# Editing an antibody Fv against ribosomal protein L17

The target was 50S ribosomal protein L17 from an Elusimicrobiota bacterium, possibly a single domain of it.

Target sequence: MIKTYARRKLGVRPAHRRMMLRQLATHLVQHERITTTTPRAKELKAYVERMISTLKNLDNPALLARATSRWLAPNGLKAEKKFRDTVLPRYKARNGGYLRVLALPPRFCDQAKLSRIEFLS

Starting Fv, numbered sequentially along each chain: VH: EVQLLESGPELVRLGASVKVSCKASGYNIAEYAMYWVKQSHGKSLEWIGYIFLKLDIISYNQKFKGKATLTVDKSSSTAFMHLNSLTSEDSAVYYCARGGVEPGKGKPRIYWGQGTSVTVSS VL: DIVMTQAAPSVPVTPGESVSISCRSSKSLLDYDGDNQLYWFLQRPGQSPQLLIYRASNRASGVPDRFSGSGSGTAFTLRISKVEAEDVGVYYCMQDLEDPSTFGGGTKLDVK

Predicted starting complex, target first:
């Protein structure tokens, strides 16, 4: 993939961007913290916080399972289970503030701005 | 122009310590991470670690924890690497390096010191 | 740590010929943004390393067209067409996907 669009910035068409966010969210749920570019980390924070707020009070297990799979990558079954069983219960009583984004030094070779995104305890 | 000028060659005894300096000119040393790299004779390069004053971060390759200590003196615009308890395996050329982007073009450009030879003798 | 392997420690070449240098990684270097975080450096005798190729296939500024990079995932190639005497040195691949960044063992270009 070539990322030379100054006008779009590393921006892609909406379907591509959504799939990227689904894959990043899957990795974040699996690992609880990941490193990515700063623009991606900020977008991911908004995406996953909206996911948590939307799903944390959905009590029907079948509806929750189906809804969870729409937010994560199609082959992310372990991440879907971890999200439902571990991540969502952690935040049931909290309104907002589920993730933080920490600035990191730019990547050495290409100076991409990097951030770590992680779940708050 | 960005330049990294390292201290001169060092001949040191087994068990001693050495401090290699890297004077940065042409930019504010606090705004970029400074990386340190080891190259043993006839061998590849190994990352030692980096220090980044802007975010107050020092990070080491696990292999060099306890061996190397990285510092920066902002007032002299100089980065330092201290190596302790020297053995023959510490004999190498040591580079400081800074990443960057070429002004106006957006292409990566990496700035290297000239290298400091450290020779550990018995 | 990601292990970077350059199987050939040296490659003999005659000026004017083309050469390919291979590099393999123990893990895919494709990042979450779809870029391969693979870099090529040249270290000429007595000099510091110099960046040639960034993100697998892009030439750094001032690098002649005869240098090209290709590959994805775990297998990468640096191609030098019409080798010149000034191309002598050791070529290193490096991954910058995960800390610590790691280098291949190097491939010496032996220009005859």
């Amino acid at each position: 993939m070539i990322k030379t669009y100054a006008r779009r910035k590393l921006g892609v068409r909406p379907a591509h961007r959504r799939m990227m966010l689904r894959q990043l969210a899957t990795h974040l749920v699996q690992h609880e913290r990941i490193t990515t570019t700063t623009p991606r980390a900020k977008e991911l924070k908004a995406y996953v916080e909206r996911m948590i707020s939307t799903l944390k009070n959905l009590d029907n297990p079948a509806l929750l399972a189906r809804a969870t799979s729409r937010w994560l990558a199609p082959n992310g079954l372990k991440a879907e289970k971890k999200f439902r069983d571990t991540v969502l219960p952690r935040y049931k009583a909290r309104n907002g503030g589920y993730l933080r984004v920490l600035a990191l030094p730019p990547r050495f070779c290409d100076q991409a701005k990097l951030s770590r995104i992680e779940f708050l305890s | 122009e960005v330049q990294l000028l390292e201290s001169g060659p060092e001949l040191v005894r087994l068990g001693a310590s050495v401090k290699v300096s890297c004077k940065a000119s042409g930019y504010n040393i606090a705004e970029y991470a400074m990386y340190w790299v080891k190259q043993s004779h006839g061998k590849s390069l190994e990352w030692i670690g980096y220090i980044f004053l802007k975010l107050d971060i020092i990070s080491y390759n696990q292999k060099f924890k306890g061996k190397a200590t990285l510092t920066v003196d902002k007032s002299s615009s100089t980065a330092f690497m201290h190596l302790n308890s020297l053995t023959s395996e510490d004999s190498a050329v040591y580079y400081c390096a800074r990443g960057g982007v070429e002004p106006g073009k957006g292409k990566p450009r990496i700035y290297w010191g000239q290298g400091t030879s450290v020779t550990v003798s018995s | 740590d990601i292990v970077m392997t350059q199987a050939a420690p040296s490659v003999p070449v005659t000026p004017g010929e083309s050469v390919s240098i291979s590099c393999r990684s123990s893990k895919s270097l494709l990042d979450y943004d779809g870029d391969n975080q693979l870099y090529w450096f040249l270290q000429r005798p007595g000099q510091s390393p110099q960046l040639l190729i960034y993100r697998a296939s892009n030439r750094a500024s001032g690098v002649p067209d005869r240098f090209s990079g290709s590959g994805s995932g775990t297998a990468f190639t640096l191609r030098i067409s019409k080798v010149e005497a000034e191309d002598v040195g050791v070529y290193y691949c490096m991954q910058d996907l995960e800390d610590p960044s790691t280098f291949g063992g190097g491939t010496k270009l032996d220009v005859k």

All structures and binding outcomes here were predicted by computer, and none was measured in an assay.

## 1. VH Tyr35Phe + VH Pro108Ile

In the starting design, the first reference, VH Tyr35 (CDR-H1) lay against target Phe108, and VH Pro108 (CDR-H3) against target Cys109 and Asp110.

The pair was computed to be favorable, and this candidate became the reference. Both replacements kept those partners. VH Tyr32 and the Ala33 backbone reached target Gln111, and VH Gly100 formed a backbone hydrogen bond with target Cys109, while CDR-H2 lost some packing. Removing a hydroxyl beside an aromatic ring may have helped, as may freeing CDR-H3 from proline's constraint.

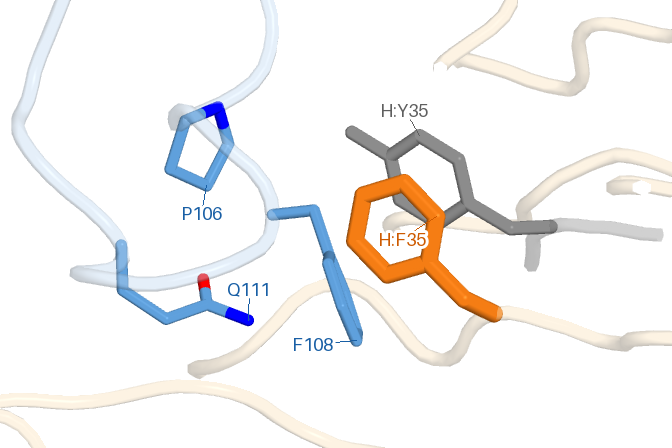
VH Tyr35Phe near target Pro106, Phe108 and Gln111, with the old side chain gray, the new one orange and target residues blue. Only one of the repeated predictions is pictured each time, with dashes for its possible hydrogen bonds; the text follows the consensus of the predictions, so the two can differ.

## 2. VL Arg55Gln + VL Asp96Ser

VL Arg55 (CDR-L2) formed a salt bridge with target Asp110, though it also sat near the like-charged target Arg107. VL Asp96 (CDR-L3) lay along target Arg107, Phe108 and Cys109, hydrogen-bonding to the backbone of the last two.

This candidate was computed to be strongly unfavorable. Both new side chains only grazed the target. Losing the salt bridge and the backbone bonds probably outweighed any relief from charge repulsion.

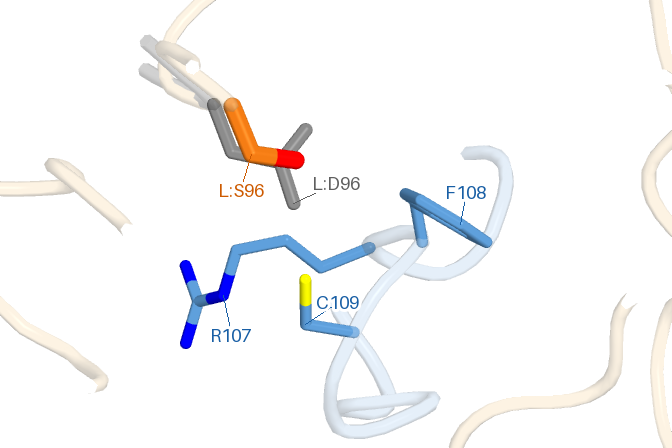
VL Asp96Ser beside target Arg107, Phe108 and Cys109.

## 3. VH Phe35Val + VL Tyr32Arg

VH Phe35 rested on target Phe108, while VL Tyr32 (CDR-L1) covered target His27, His31 and Ile34.

The computed effect was highly unfavorable, and the complex could not be modelled reliably. With no new contacts to inspect, one can only infer that neither a small valine nor a charged arginine could readily replace an aromatic packing surface.

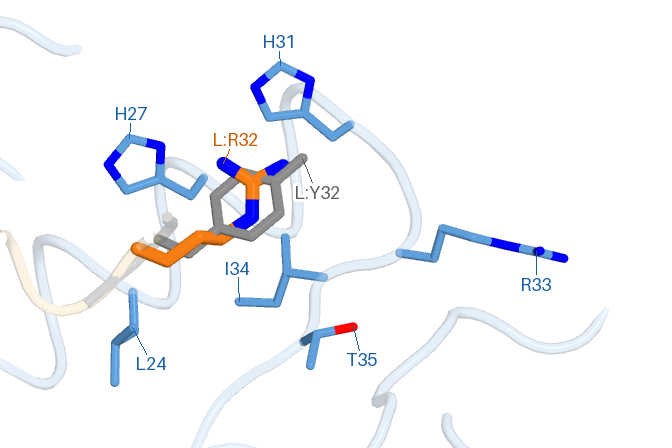
VL Tyr32Arg with target Leu24, His27, His31, Arg33, Ile34 and Thr35.

## 4. VH Gly99Ala + VL Asp33Tyr

VH Gly99 (CDR-H3) skimmed target Phe108, Cys109 and Gln111. VL Asp33 (CDR-L1) hydrogen-bonded to target Thr36 and made a salt bridge with target Arg40.

Together the edits were computed to be very unfavorable, leaving the binding position uncertain. Tyrosine could not supply the negative charge that paired with the arginine, and alanine's added methyl may have crowded CDR-H3.

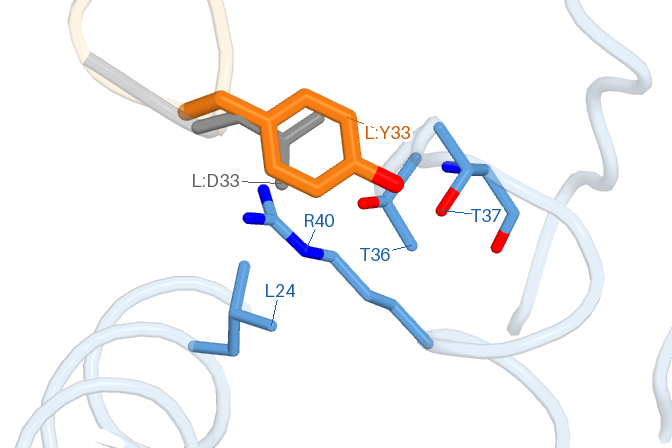
VL Asp33Tyr, laid onto the reference pose, near target Leu24, Thr36, Thr37 and Arg40.

## 5. VH Tyr32Asn + VH Ile110Leu

VH Tyr32 (CDR-H1) leaned on target Gln111, and VH Ile110 (CDR-H3) spanned target Phe108 and Cys109.

The prediction was unfavorable. Asparagine hardly reached target Gln111, and leucine kept only target Cys109. Thinner packing at either site could explain the decline.

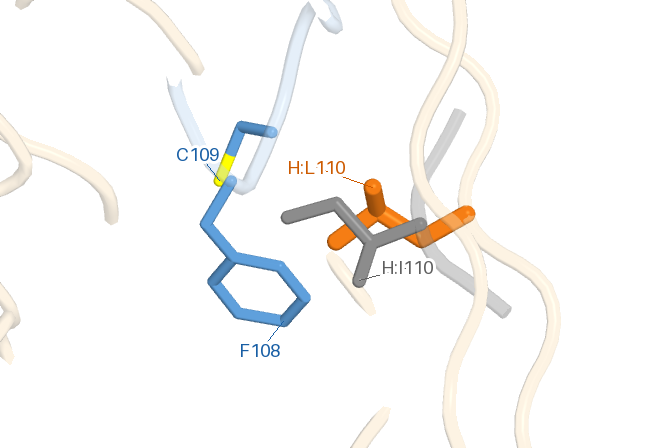
VH Ile110Leu next to target Phe108 and Cys109.

## 6. VL Asp33Tyr + VL Asp96Val

VL Asp33 held target Thr36 and Arg40, while VL Asp96 bonded to the backbone of target Phe108 and Cys109.

These edits were computed to be strongly unfavorable, and no dependable pose emerged. Removing both carboxylates probably released two separate polar anchors, since tyrosine is uncharged and valine's side chain cannot hydrogen-bond.

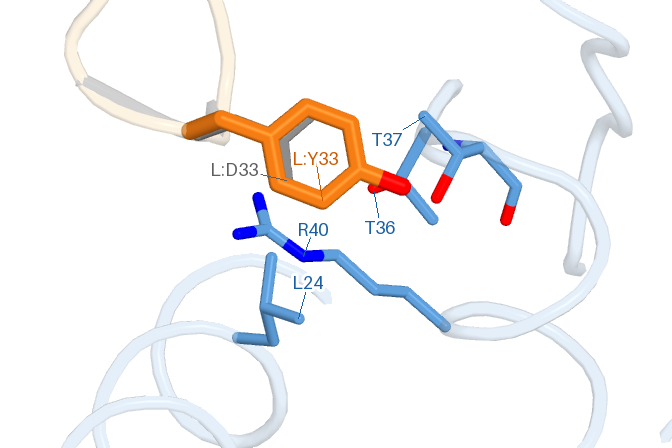
VL Asp33Tyr, superposed on the reference pose, with target Leu24, Thr36, Thr37 and Arg40.

## 7. VH Ala33Met + VL Asp99Gln

VH Ala33 (CDR-H1) bonded to target Gln111 through its backbone. VL Asp99 (CDR-L3) had no consistent partner.

The change was computed to be favorable, making this the new reference. Methionine kept the backbone bond and added packing against target Pro106 and Gln111, while glutamine brushed target Pro105 and Pro106. The longer VH side chain plausibly filled space that alanine had left empty, though the VL edit may also have contributed.

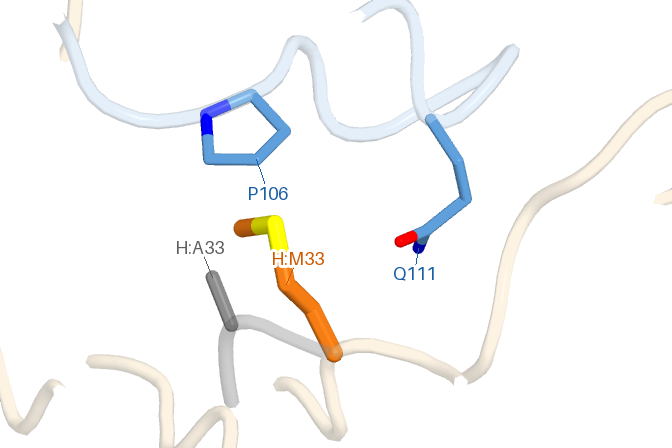
VH Ala33Met beside target Pro106 and Gln111.

## 8. VL Asp33Glu + VL Ser101Asp

VL Asp33 engaged target Thr36 and Arg40, and VL Ser101 (CDR-L3) lay just within reach of target Phe108.

The computed outcome was markedly unfavorable. Glutamate kept the salt bridge and even added hydrogen bonds to target Thr37, so its contacts did not explain the drop. The new aspartate still only grazed target Phe108, but VH Ala97 and VL Met94 lost their packing on that ring. A charge beside this hydrophobic cluster may have disturbed it.

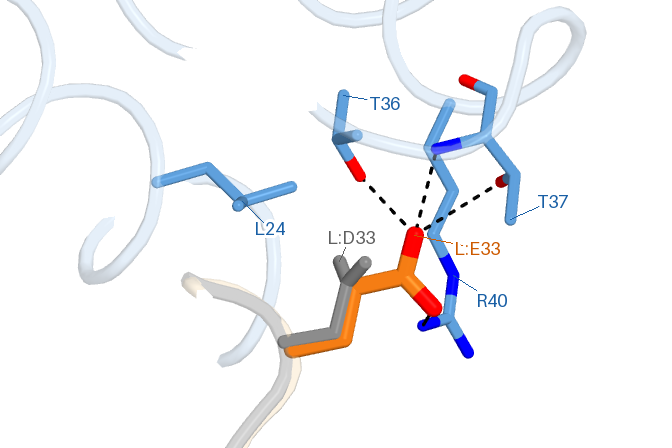
VL Asp33Glu among target Leu24, Thr36, Thr37 and Arg40.

## 9. VH Phe35Asn + VH Gly100Thr

VH Phe35 sat against target Phe108, and VH Gly100 (CDR-H3) shared a backbone hydrogen bond with target Cys109.

This combination was computed to be unfavorable. Both contacts survived, and VH Met33 and Val37 closed in on target Phe108. However, VH Tyr50 left target Pro105, and VL Asp31 lost a salt bridge with target Arg107. Polar asparagine may have suited the ring poorly, or threonine may have strained the loop.

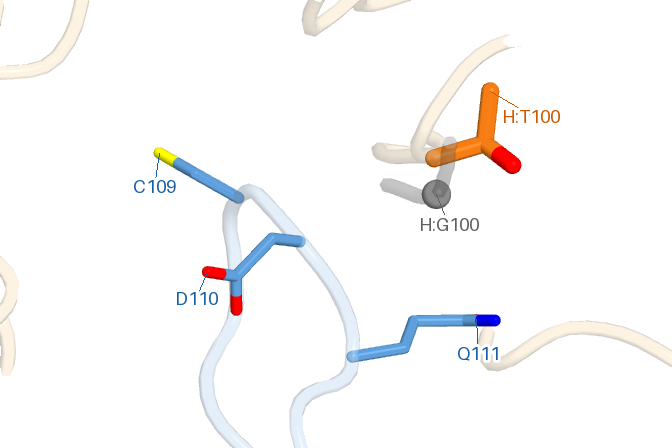
VH Gly100Thr near target Cys109, Asp110 and Gln111.

## 10. VH Met33Ala + VH Phe35Tyr

Both edits restored starting residues. VH Met33 had covered target Pro106 and Gln111, and VH Phe35 had contacted target Phe108.

The reversal was computed to be unfavorable. Tyrosine stayed on target Phe108 and added a hydrogen bond to the target Pro106 backbone, but alanine retained only its backbone bond to target Gln111. The extra bond apparently did not repay the lost packing.

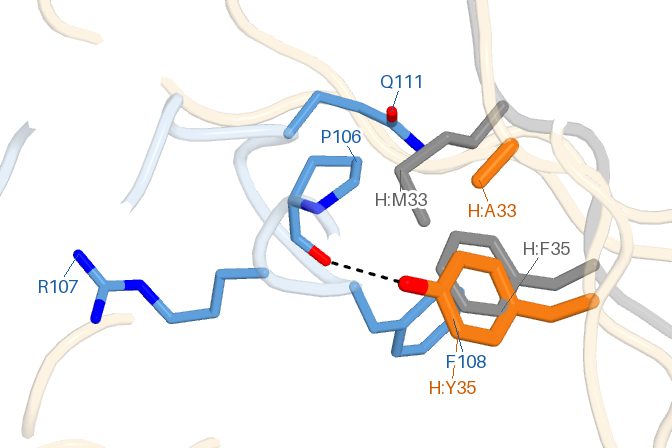
VH Phe35Tyr and VH Met33Ala with target Pro106, Arg107, Phe108 and Gln111.

## 11. VH Tyr50Phe + VH Arg109Lys + VL Asp33Pro + VL Asp96Ser

VH Tyr50 (CDR-H2) met target Pro105, and VH Arg109 (CDR-H3) grazed target Cys109. VL Asp33 bonded to target Thr36 and Arg40, and VL Asp96 to the target backbone at Phe108 and Cys109.

The set was computed to be highly unfavorable. Phenylalanine kept target Pro105, while lysine found no lasting partner. Proline merely rested on target Met20 and Arg40, and serine on target Arg107. VL Asp31 picked up a salt bridge with target Arg40, but this probably could not replace the bonds of both lost aspartates.

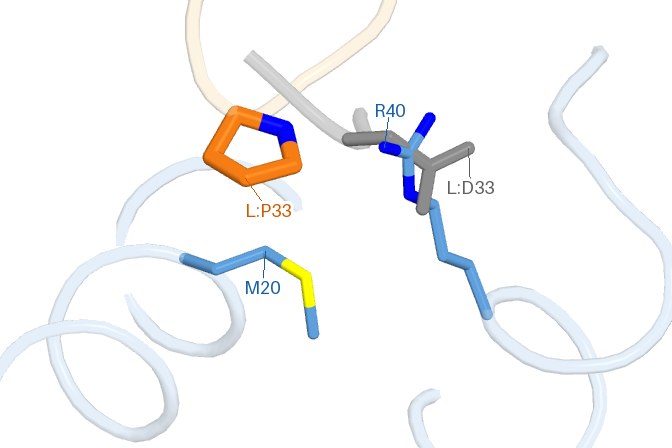
VL Asp33Pro near target Met20 and Arg40, with the old binder laid onto the new pose.

## 12. VH Glu31Asp + VH Met33Tyr + VH Leu55Lys + VL Tyr39Leu

VH Glu31 (CDR-H1) and Leu55 (CDR-H2) had no regular partners. VH Met33 lay over target Pro106 and Gln111, and VL Tyr39 (CDR-L1) against target Cys109.

The calculation rated this candidate favorable, and it replaced the reference. Tyrosine and leucine kept their predecessors' contacts, while aspartate and lysine stayed clear of the target. VH Gly99 gained a backbone bond to target Gln111, VH Tyr50 shifted to target Pro106, and VH Lys54 no longer sat near the like-charged target Lys113. Aromatic rings often stack well on proline, but no edit could be credited alone.

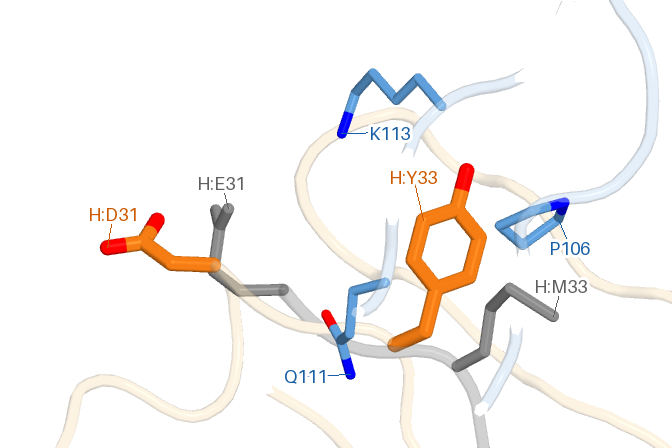
VH Met33Tyr and VH Glu31Asp with target Pro106, Gln111 and Lys113.

## 13. VH Ala97Lys + VH Ile108Val + VL Asp31Glu + VL Asp33Arg

In CDR-H3, VH Ala97 adjoined target Phe108, and VH Ile108 covered target Cys109 and Asp110. In CDR-L1, VL Asp31 grazed target Arg107, and VL Asp33 held target Thr36 and Arg40.

The result was computed to be strongly unfavorable, with no trustworthy model of the complex. The new arginine would be expected to repel target Arg40, and lysine would bring bulk and charge into the cluster around target Phe108.

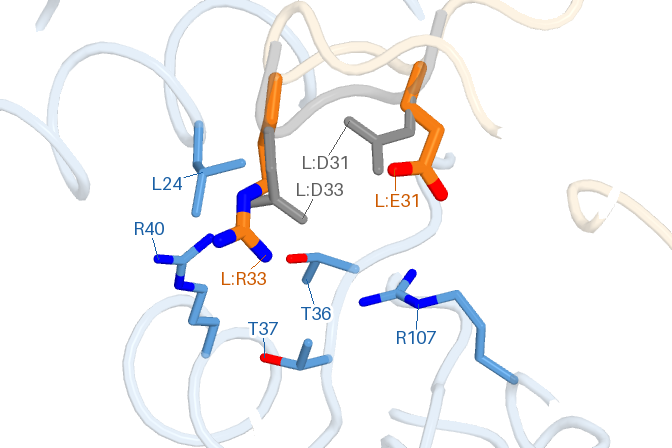
VL Asp33Arg and VL Asp31Glu, laid onto the reference pose, with target Leu24, Thr36, Thr37, Arg40 and Arg107.

## 14. VL Asp31Glu + VL Gln99Leu

VL Asp31 made only glancing contact with target Arg107. VL Gln99 by now lay on target Pro105 and hydrogen-bonded to the target Pro106 backbone.

The pair was computed to be very unfavorable. Glutamate gained a salt bridge with target Arg107, whereas leucine kept the packing but lost the hydrogen bond. VL Tyr32 slid from target His31 and Ile34 toward target Leu24, and VH Trp47 left target Phe108. The missing bond or this wider shift could have been responsible.

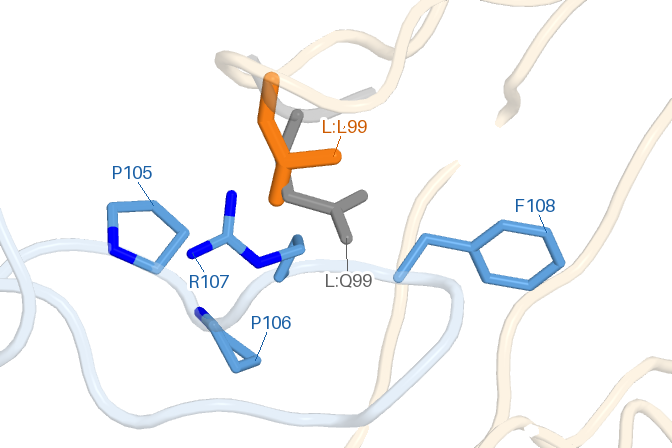
VL Gln99Leu beside target Pro105, Pro106, Arg107 and Phe108.

## 15. VH Phe35Tyr + VH Phe52Leu + VH Ile110Ala + VL Ser101Glu

VH Phe35, VH Ile110 and, marginally, VL Ser101 bordered target Phe108, with the isoleucine also reaching target Cys109. VH Phe52 (CDR-H2) had no stable contact.

The prediction was sharply unfavorable. Tyrosine and alanine stayed on target Phe108, while leucine and glutamate made no consistent contact. Alanine and VL Asp96 no longer packed against target Cys109, and VL Phe41 took over from VL Met94 on target Phe108. Less hydrophobic bulk and an added charge may together have loosened this pocket.

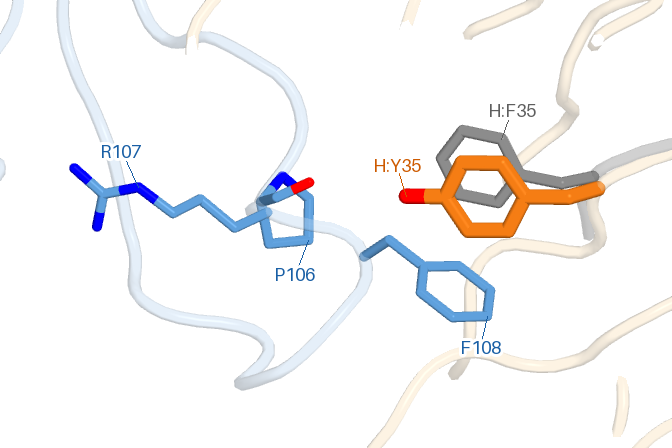
VH Phe35Tyr near target Pro106, Arg107 and Phe108, with the old binder laid onto the new pose.

## 16. VH Ile110Val + VL Ser101Asn

VH Ile110 bridged target Phe108 and Cys109, and VL Ser101 skirted target Phe108.

The edits were computed to be roughly neutral, so the reference stood. Valine kept only target Phe108, and asparagine remained at its edge. VL Asp96 lost packing on target Cys109, but VL Gln37 gained a hydrogen bond to target Arg107 and VH Tyr50 regained target Pro105. These gains and losses may have balanced. Unlike the acidic replacements at VL position 101, asparagine added no charge.

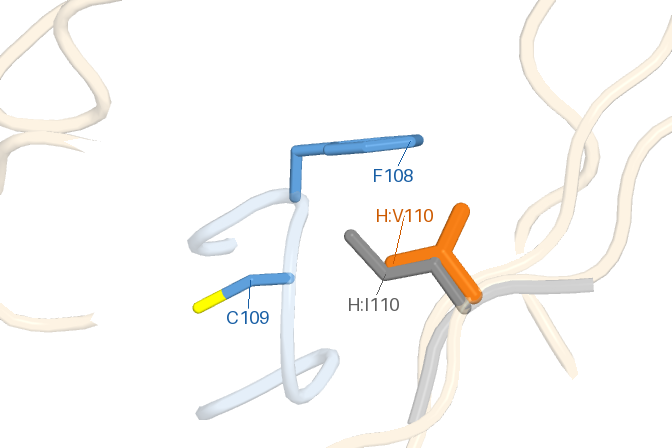
VH Ile110Val next to target Phe108 and Cys109.

## 17. VH Ile108Tyr + VL Asp33Tyr

VH Ile108 lay across target Cys109 and Asp110, while VL Asp33 bonded to target Thr36 and Arg40.

This candidate was computed to be strongly unfavorable, and its placement on the target was unresolved. All the candidates carrying VL Asp33Tyr had lost a reliable pose, which pointed to that edit, although the larger VH ring may also have been hard to accommodate.

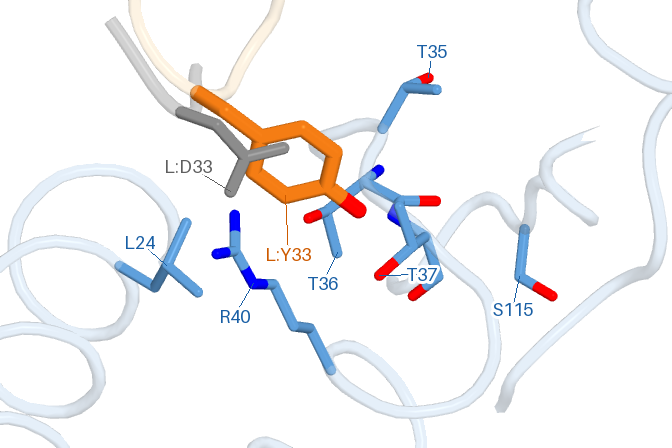
VL Asp33Tyr, superposed on the reference pose, with target Leu24, Thr35, Thr36, Thr37, Arg40 and Ser115.

## The resulting design

Candidate 12 was the best overall, computed to be far more favorable than the start and with a confidently predicted interface. It carried VH Glu31Asp + VH Ala33Tyr + VH Tyr35Phe + VH Leu55Lys + VH Pro108Ile + VL Tyr39Leu + VL Asp99Gln.

Final sequence: VH: EVQLLESGPELVRLGASVKVSCKASGYNIADYYMFWVKQSHGKSLEWIGYIFLKKDIISYNQKFKGKATLTVDKSSSTAFMHLNSLTSEDSAVYYCARGGVEPGKGKIRIYWGQGTSVTVSS VL: DIVMTQAAPSVPVTPGESVSISCRSSKSLLDYDGDNQLLWFLQRPGQSPQLLIYRASNRASGVPDRFSGSGSGTAFTLRISKVEAEDVGVYYCMQDLEQPSTFGGGTKLDVK

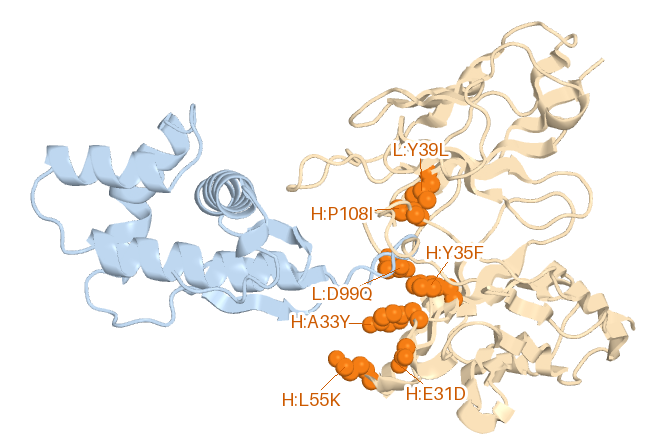
The final complex, with the target pale blue, the binder pale orange and side chains differing from the start as orange spheres.

## What the predictions favored against L17

The target loop from Pro105 to Gln111 carried most of the interface. The predictions favored a hydrophobic enclosure around its Phe108 and Cys109, built from VH Phe35, Trp47, Ala97, Ile108 and Ile110 with VL Leu39 and Met94. Valine appeared tolerable at VH position 110. Target Pro106 and Gln111 suited a large side chain at VH position 33, with VH Tyr32 alongside.

Polar anchors complemented this packing. VL Asp96 and Gln99 bonded to the loop's backbone, while VH backbone groups held target Cys109 and Gln111. At a second patch, the predictions favored aromatic VL Tyr32 over target His27, His31 and Ile34, and VL Asp33 opposite target Thr36 and Arg40.

They argued against replacing VL Asp33 or Asp96, placing small or polar residues at VH position 35, and adding charge near target Phe108. Since edits always came in groups, these preferences remained inferences. An extra salt bridge or hydrogen bond did not guarantee better predicted binding, especially when existing packing was lost.